Scientist: How does an antibody grip a largely helical surface where hydrophobic side chains lie among acidic ones? The target is a head-tail connector protein from Sphingomonas.

Target sequence: MTELVALSDIKNDLGLDPGATDQDARIKRLIKAARRSVEKRIGYSVVGDEPTIPVDDIDVVRQAICLIVATWFALPEGVSVDGRAGSAELPLGVSWLLDPVAKWAED

Starting antibody Fv: VH: QVKLVESGGGVVQPGRSLRLSCEASGFTSKYYVNHWVRQAPGKGLEWVAVIFLFVPYTYYADSVKGRFTISRDNSKNTVFMQMDSLRAEDTAVYYCHRINLLYGPGFHYWGQGTLVTVSS VL: DIQMTQSPSTLSASVGDRVTITCRASQSISDDLAWYQQKAGKAPKLLIYKASNLESGVPSRFSGSGSETDFTLTISSLQPDDVATYYCQQYKKLVFTFGQGTKVEIK

Here is the predicted structure of the unmutated complex.
Amino acid sequence: MTELVALSDIKNDLGLDPGATDQDARIKRLIKAARRSVEKRIGYSVVGDEPTIPVDDIDVVRQAICLIVATWFALPEGVSVDGRAGSAELPLGVSWLLDPVAKWAED
Amino acid sequence: QVKLVESGGGVVQPGRSLRLSCEASGFTSKYYVNHWVRQAPGKGLEWVAVIFLFVPYTYYADSVKGRFTISRDNSKNTVFMQMDSLRAEDTAVYYCHRINLLYGPGFHYWGQGTLVTVSS
Amino acid sequence: DIQMTQSPSTLSASVGDRVTITCRASQSISDDLAWYQQKAGKAPKLLIYKASNLESGVPSRFSGSGSETDFTLTISSLQPDDVATYYCQQYKKLVFTFGQGTKVEIK
């Protein structure tokens, strides 16, 4: 299953050397966790053979995942965001970015 | 060292236009939200408009919707606000306010403000 | 829009007094509330974010509390340097709204 956000996109955003692989496993975990959190938050799927997200919203969701990963990457490495998707604290402004694309309003 | 500098304020007659600029320096990522916040003389703060620097989102207060347009030129590190059909109640100091989304809610930055006076 | 109501509009107190300013939201904003201090002729200065977190460099006599709809800014021992107007702001949802302000004076 291919993530909406590529590892290389994150490394570029963070200014990391494309050839340095020492953070790759960590970044891949963060991408997966951020994507799952976003999917739960907006009520659409964004990966797989038949993603349900509206086509026009894909770019905003990609940027939201990038923002979340960049924020979590800046945390000390021992701080876990271990796939408690939807229960993990999301960065400031994530709701501002995702509210317009969410399937329903709950709050 | 981060800095926001507003410019473009002045005295204009009702019905005219002004364009405000907010030039940013020392900011190192794209993950910001930029606001215009205004304060009429002797009055409180009023949020006016917001632009995201990394997605095509803009939002406006009802009081300015349809008359003001916020925009950005990332190559110049500048946010603009085009103010059309100005009214006397638009008289205020306009502040550029930027929030860093990467490092949490404590990373807010303000410019010094630029005065807009709308009078006959 | 989420309305923010501050009280009192004006507050006079003596040096050393405990000062309390309240802010009420027209709907729940969780803890997405900031407090600002503005001295005459100056841009606003962030004091408190996330309802209770003290911004770096702000004296410890300032504190914030509350959640959902009812919030309080407290100055435990008023100092002459604290003469200013104080604003709350919600940032839960766009459009971000401010309270009308509380002017604090020394009598």
């Amino acid at each position: 299953m291919t993530e909406l956000v590529a590892l290389s996109d994150i490394k570029n955003d963070l200014g990391l050397d494309p050839g340095a692989t020492d953070q790759d496993a960590r970044i891949k975990r963060l991408i997966k966790a951020a994507r799952r959190s976003v999917e739960k938050r907006i009520g659409y799927s964004v990966v797989g053979d038949e993603p349900t997200i509206p086509v026009d919203d894909i770019d905003v969701v990609r940027q939201a995942i990038c923002l979340i990963v960049a924020t979590w990457f800046a945390l000390p490495e021992g701080v876990s965001v271990d796939g408690r998707a939807g229960s993990a604290e999301l960065p400031l402004g994530v709701s501002w970015l995702l509210d317009p694309v969410a399937k329903w309003a709950e709050d | 060292q981060v800095k926001l500098v507003e410019s473009g304020g002045g005295v204009v007659q009702p019905g005219r236009s002004l364009r405000l600029s907010c030039e940013a320096s020392g900011f190192t990522s794209k993950y910001y939200v930029n606001h215009w916040v205004r304060q009429a003389p002797g009055k409180g703060l009023e949020w006016v408009a917001v632009i995201f620097l990394f997605v095509p989102y803009t939002y406006y207060a009802d009081s300015v919707k349809g008359r003001f347009t916020i925009s950005r030129d990332n190559s110049k590190n500048t946010v603009f606000m085009q103010m059309d059909s100005l009214r006397a109640e638009d008289t205020a100091v306009y502040y550029c306010h930027r929030i860093n989304l990467l490092y949490g809610p404590g990373f807010h930055y303000w410019g010094q403000g630029t005065l807009v006076t709308v009078s006959s | 829009d989420i309305q923010m109501t501050q009280s009192p509009s004006t507050l006079s107190a003596s040096v050393g007094d405990r000062v309390t300013i309240t802010c009420r939201a027209s709907q729940s904003i969780s803890d997405d509330l900031a407090w600002y201090q503005q001295k005459a002729g100056k841009a606003p200065k962030l004091l408190i974010y996330k309802a209770s977190n003290l911004e770096s460099g702000v004296p410890s006599r300032f504190s914030g509390s509350g959640s959902e709809t009812d919030f309080t800014l407290t100055i435990s021992s008023l100092q002459p340097d604290d003469v200013a107007t104080y604003y709350c702001q919600q940032y839960k949802k766009l459009v971000f709204t401010f309270g009308q302000g509380t002017k604090v004076e020394i009598k």

Colleague: It has to cover the nonpolar parts without leaving polar groups unpartnered. All the structures and binding outcomes here come from prediction, not measurement. Numbering runs sequentially along each chain. HC and LC mark the antibody's heavy and light chains, and unmarked residues are the target's.

Scientist: What does the candidate HC F54L + HC L102P do?

Colleague: It is predicted to weaken binding sharply. In CDR-H2, HC F54 rests against Q63 and L97, whereas leucine finds no lasting contact. In CDR-H3, HC L102 covers A70 and T71, but proline only grazes A74. Both replacements probably leave target surface exposed.

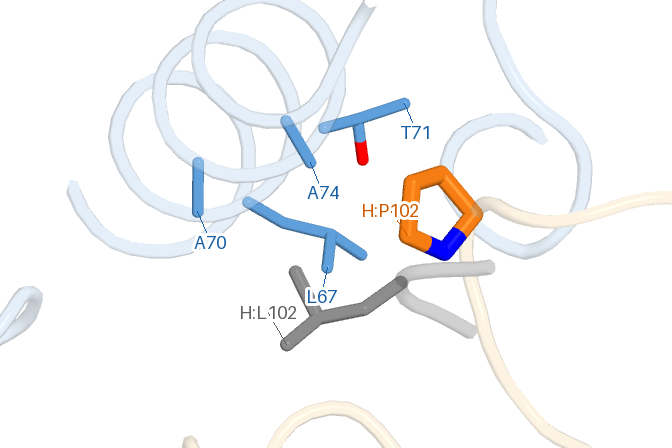
HC L102P beside target L67, A70, T71 and A74, with the old side chain gray, the new one orange and target residues blue. Only one of the repeated predictions is pictured each time, with dashes for its possible hydrogen bonds; a bond that most other predictions lack is treated as absent in the text.

Scientist: And HC Y57R + HC L101I?

Colleague: Expect a weaker binder. Arginine forms salt bridges with D57 and D59, but gives up the tyrosine's contact with L97 and P100 and its hydrogen bond to the L97 backbone. Isoleucine trades L92 for G93. The exposed charge pairs may not repay those losses.

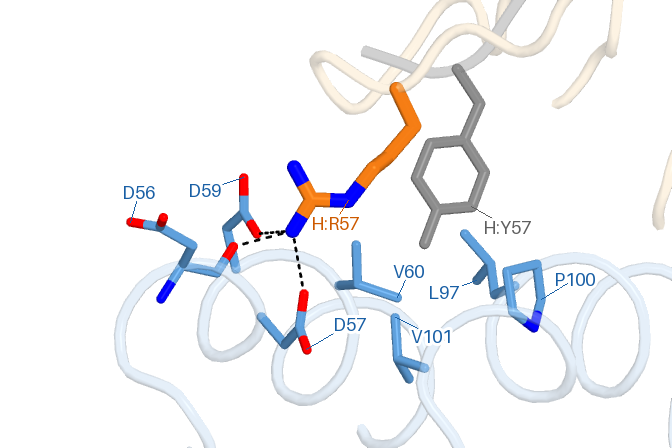
HC Y57R with target D57, D59, V60, L97 and P100.

Scientist: What about HC F54Y + HC L102V?

Colleague: Predicted binding falls steeply. Tyrosine loses L97 and only brushes Q63 and C66, perhaps because its hydroxyl is hard to accommodate. The shorter valine keeps T71 but misses A70.

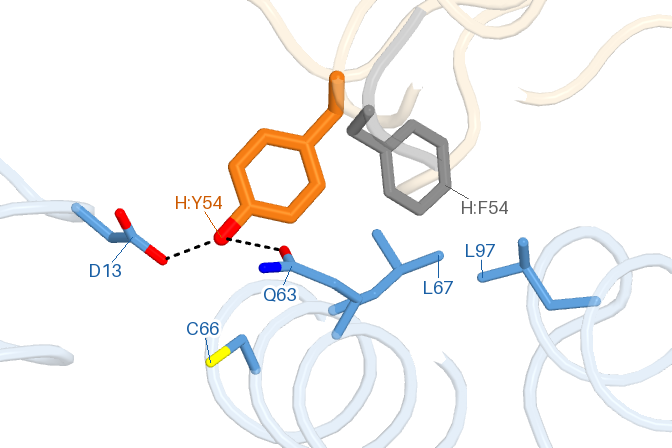
HC F54Y with target Q63, C66 and L97.

Scientist: How does HC L101I + HC L102M fare?

Colleague: This candidate is predicted to diminish binding. Isoleucine again leaves L92, though its backbone hydrogen-bonds to that of G93. Methionine exchanges A70 for L67. Both remain hydrophobic, so shape may be the issue.

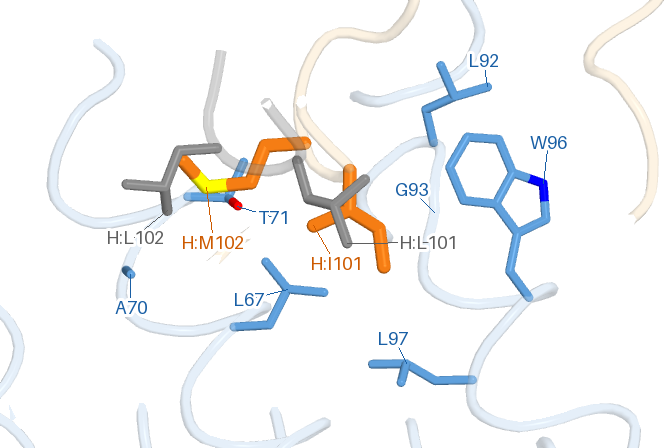
HC L101I + HC L102M with target L67, A70, T71, L92 and G93.

Scientist: Suppose we take HC F52Y + HC L101Y?

Colleague: That is expected to be a weaker binder. Both original residues touch W96, and neither tyrosine does, although HC Y52 hydrogen-bonds to the G93 backbone. The antibody shifts, and HC K30 and HC Y31 in CDR-H1 lose their polar links to D13.

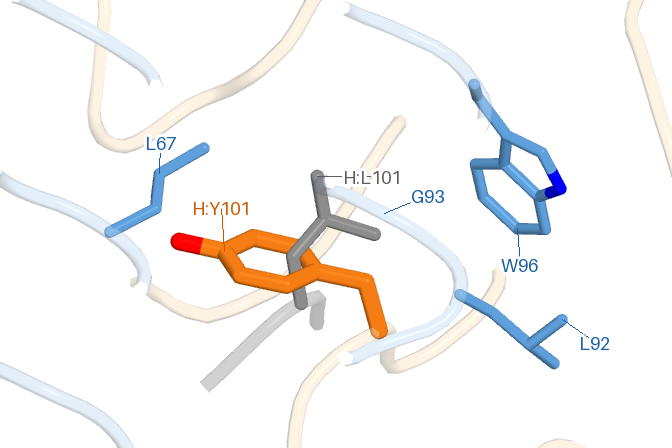
HC L101Y with target L67, L92, G93 and W96.

Scientist: What happens with HC L102F + LC Y91N?

Colleague: The pair is predicted to weaken binding. Phenylalanine keeps A70 and T71 and adds L67. In CDR-L3, asparagine preserves the backbone hydrogen bond to W96, but lacks the ring that lay against L92 and W96, which is the likelier cost.

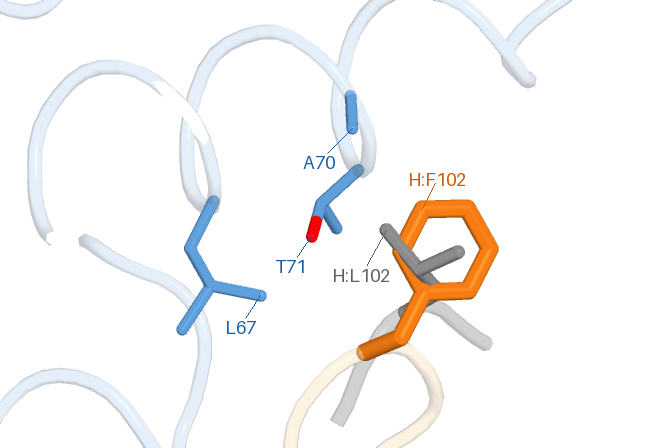
HC L102F with target L67, A70 and T71.

Scientist: And HC F52M + LC F96Y?

Colleague: A much weaker binder is expected. Both phenylalanines touch W96, and HC F52 also meets L97. The candidate has no reliable modelled placement, so its contacts cannot explain the result.

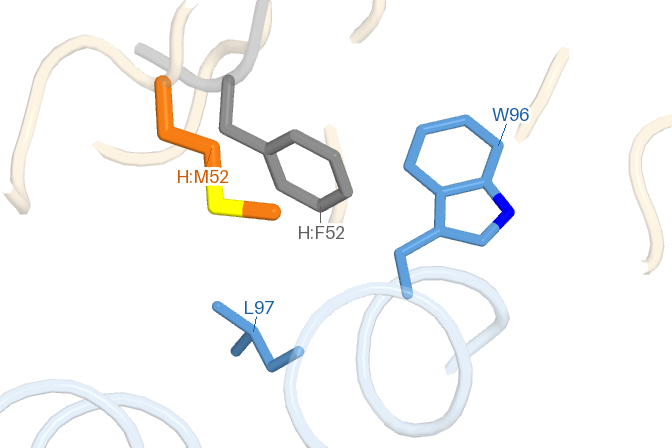
HC F52M with target W96 and L97.

Scientist: What does HC Y32S + HC V33S give?

Colleague: It is predicted to boost binding and becomes the running best. HC position 32 has no persistent contact either way, and HC S33 only skims W96, which valine lay against. Meanwhile HC I99 reaches W96 and HC F54 gains L67, though HC K30 loses its hydrogen bond to Q63. Smaller residues may let neighbouring loops settle differently, but the contacts leave the cause uncertain.

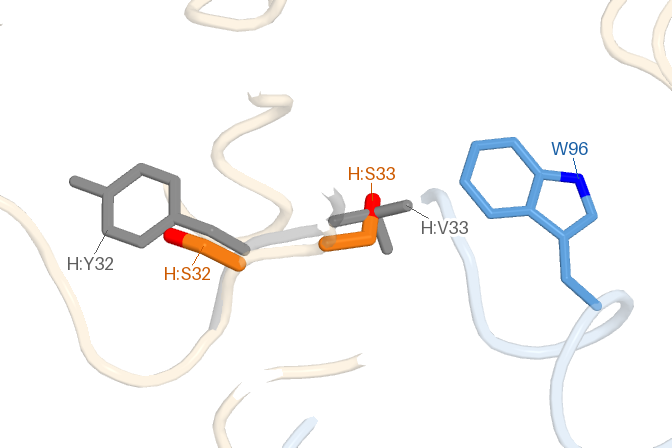
HC Y32S + HC V33S with target W96.

Scientist: With both serines carried forward, what about LC L94Y + LC F96I?

Colleague: This is predicted to diminish binding greatly. Both positions touch W96 before and after, but HC F54 and HC L101 lose L67. Reshaping the light chain side may unsettle the heavy chain's fit.

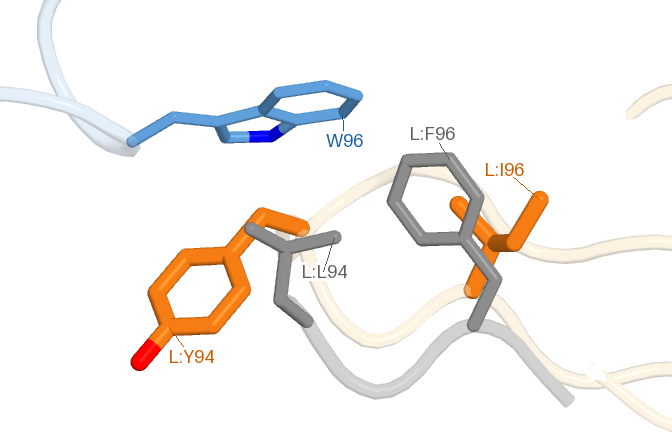
LC L94Y + LC F96I with target W96, the old binder laid onto the new pose.

Scientist: And HC Y31W + HC F54Y?

Colleague: Expect a far weaker binder. Tryptophan keeps C66 and L67 but loses A70 and the tyrosine's hydrogen bond to D13. HC Y54 again lets go of L97, with only glancing contact elsewhere.

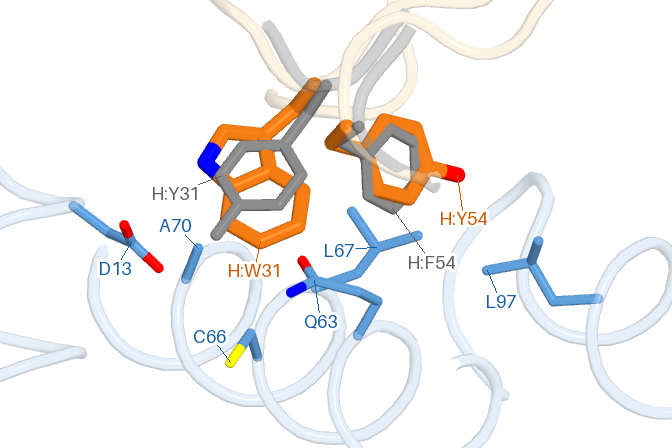
HC Y31W + HC F54Y with target D13, Q63, C66, L67, A70 and L97.

Scientist: How about HC F52W + HC F107L?

Colleague: Predicted binding is essentially unchanged, and the running best stays. Tryptophan covers W96 and L97 just as phenylalanine does, while leucine drops the contact HC F107 makes with L92. Either both edits are tolerated or their effects cancel.

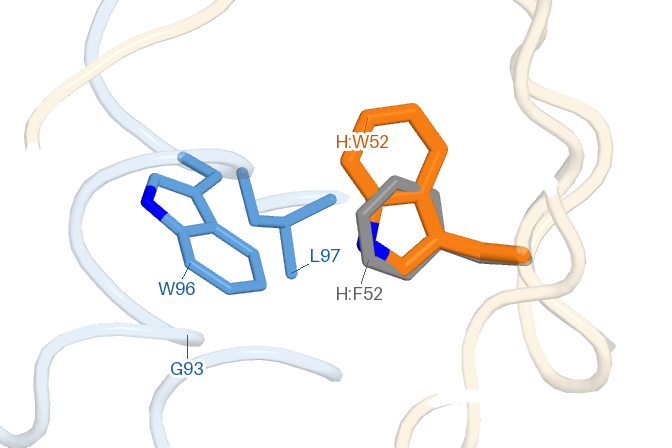
HC F52W with target G93, W96 and L97.

Scientist: What follows from HC Y31H + LC F96Y?

Colleague: They are predicted to weaken binding severely. The edits replace the tyrosine spanning D13, C66, L67 and A70, and add a hydroxyl to a ring beside W96. No dependable arrangement emerges, so the new contacts are unknown.

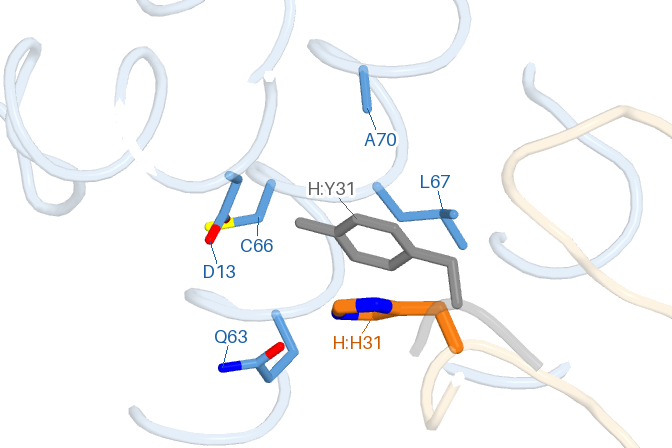
HC Y31H with target D13, C66, L67 and A70.

Scientist: And LC Y91H + LC F96P?

Colleague: That candidate is expected to be a weaker binder. Histidine retains the tyrosine's contacts with L92 and W96, including the backbone hydrogen bond. Proline loses W96, as do HC I99 and HC L101, suggesting a looser enclosure around that tryptophan.

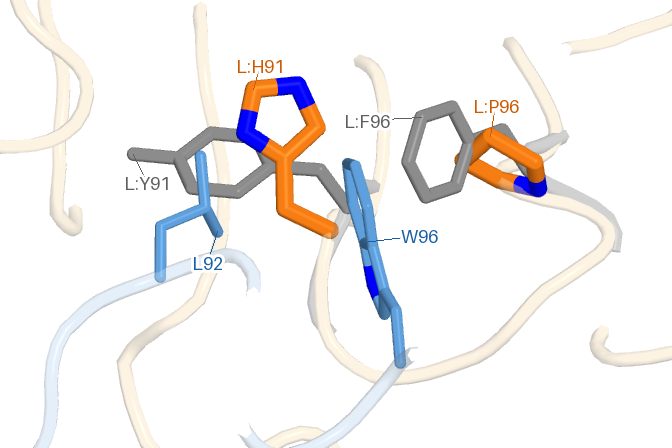
LC Y91H + LC F96P with target L92 and W96.

Scientist: What about HC Y57D + LC Y91R?

Colleague: Together they are predicted to diminish binding. Aspartate abandons L97 and P100, scarcely reaching V60. Arginine keeps the backbone bond to W96 without the ring's cover of L92 and W96. Charged groups seem poor substitutes on these nonpolar surfaces.

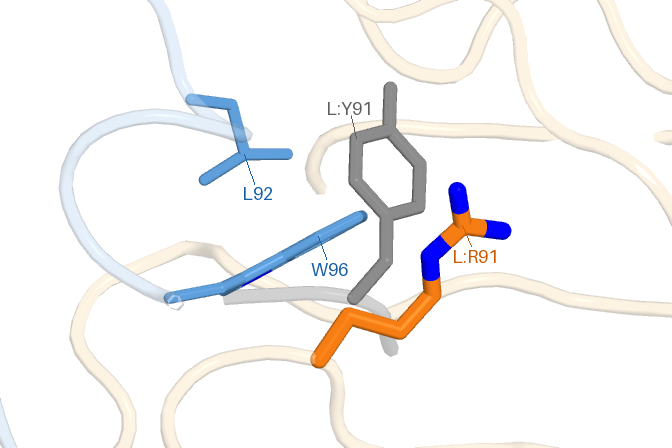
LC Y91R with target L92 and W96.

Scientist: How does HC F54V + LC F96Y compare?

Colleague: It is expected to be a much weaker binder. The original rings contact Q63, L67, L97 and W96 between them, and the candidate cannot be placed with confidence. That happens whenever LC F96Y appears, making it suspect, though it never comes alone.

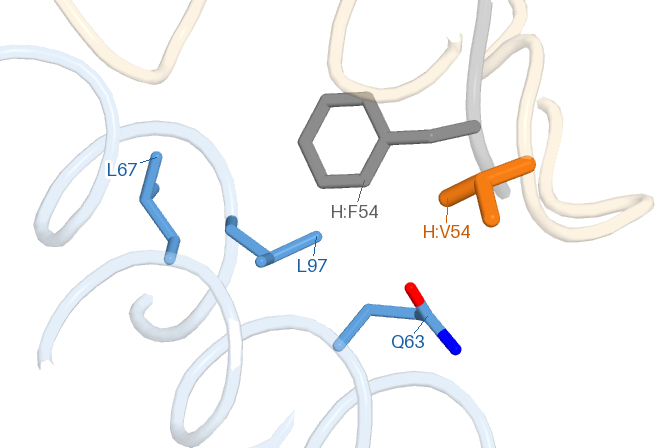
HC F54V with target Q63, L67 and L97.

Scientist: And HC K30R + HC Y103E?

Colleague: This pair is predicted to strengthen binding and becomes the running best. Arginine keeps lysine's salt bridge to D13 and restores the hydrogen bond to Q63, plausibly because its broad guanidinium group can serve both. HC position 103 has no sustained contact before or after, yet its contribution cannot be excluded.

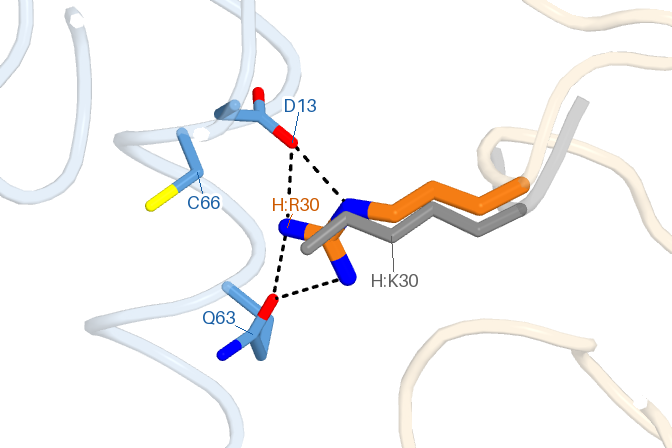
HC K30R with target D13, Q63 and C66.

Scientist: Building on that, what about HC Y31E + HC F52Y?

Colleague: A large loss of binding is predicted. Glutamate would put a negative charge where tyrosine hydrogen-bonds to acidic D13, and HC Y52 adds a hydroxyl near W96 and L97. Without a trustworthy pose, those explanations remain conjecture.

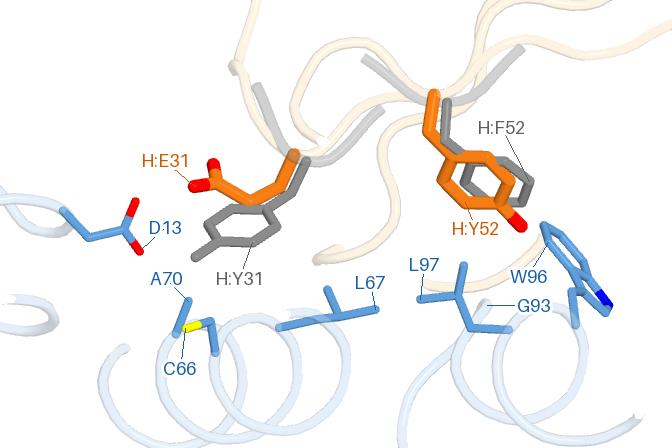
HC Y31E + HC F52Y with target D13, L67, W96 and L97, the variant laid onto the earlier design's pose.

Scientist: Which design comes out best overall?

Colleague: The one carrying HC K30R + HC Y32S + HC V33S + HC Y103E. It is expected to be a stronger binder than the start, with moderate confidence in its modelled interface.

Its sequence: VH: QVKLVESGGGVVQPGRSLRLSCEASGFTSRYSSNHWVRQAPGKGLEWVAVIFLFVPYTYYADSVKGRFTISRDNSKNTVFMQMDSLRAEDTAVYYCHRINLLEGPGFHYWGQGTLVTVSS VL: DIQMTQSPSTLSASVGDRVTITCRASQSISDDLAWYQQKAGKAPKLLIYKASNLESGVPSRFSGSGSETDFTLTISSLQPDDVATYYCQQYKKLVFTFGQGTKVEIK

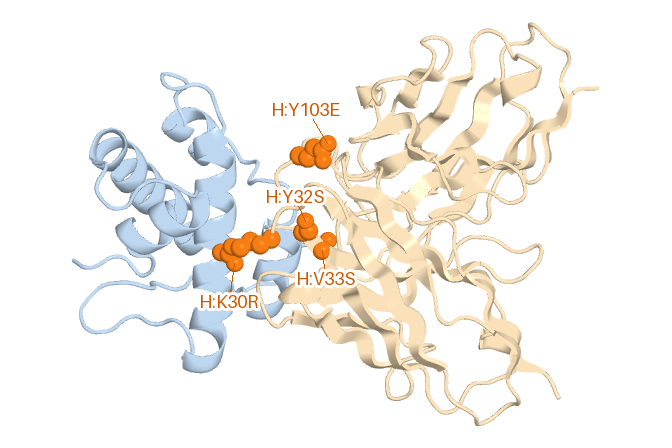
The whole final complex, with the target pale blue, the binder pale orange and side chains that differ from the start as orange spheres.

Scientist: So what does this target want from a binder?

Colleague: The predictions favor a hydrophobic enclosure around W96, built from an aromatic ring at HC position 52, HC I99, HC L101, LC Y91, LC L94 and LC F96. Alongside it, they favor phenylalanine at HC position 54 across Q63, L67 and L97, tyrosine at HC position 57 against L97, and leucine at HC position 102 over A70 and T71.

At the polar edge, HC R30 and HC Y31 hold D13, and LC K50 pairs with E89. Small residues suit HC positions 32 and 33, at least together.

Because edits come in pairs, individual blame is tentative. Still, the predictions argue against adding hydroxyls to the interface phenylalanines, shrinking HC F54 or LC F96, replacing HC Y31, or trading rings that cover nonpolar surface for charges.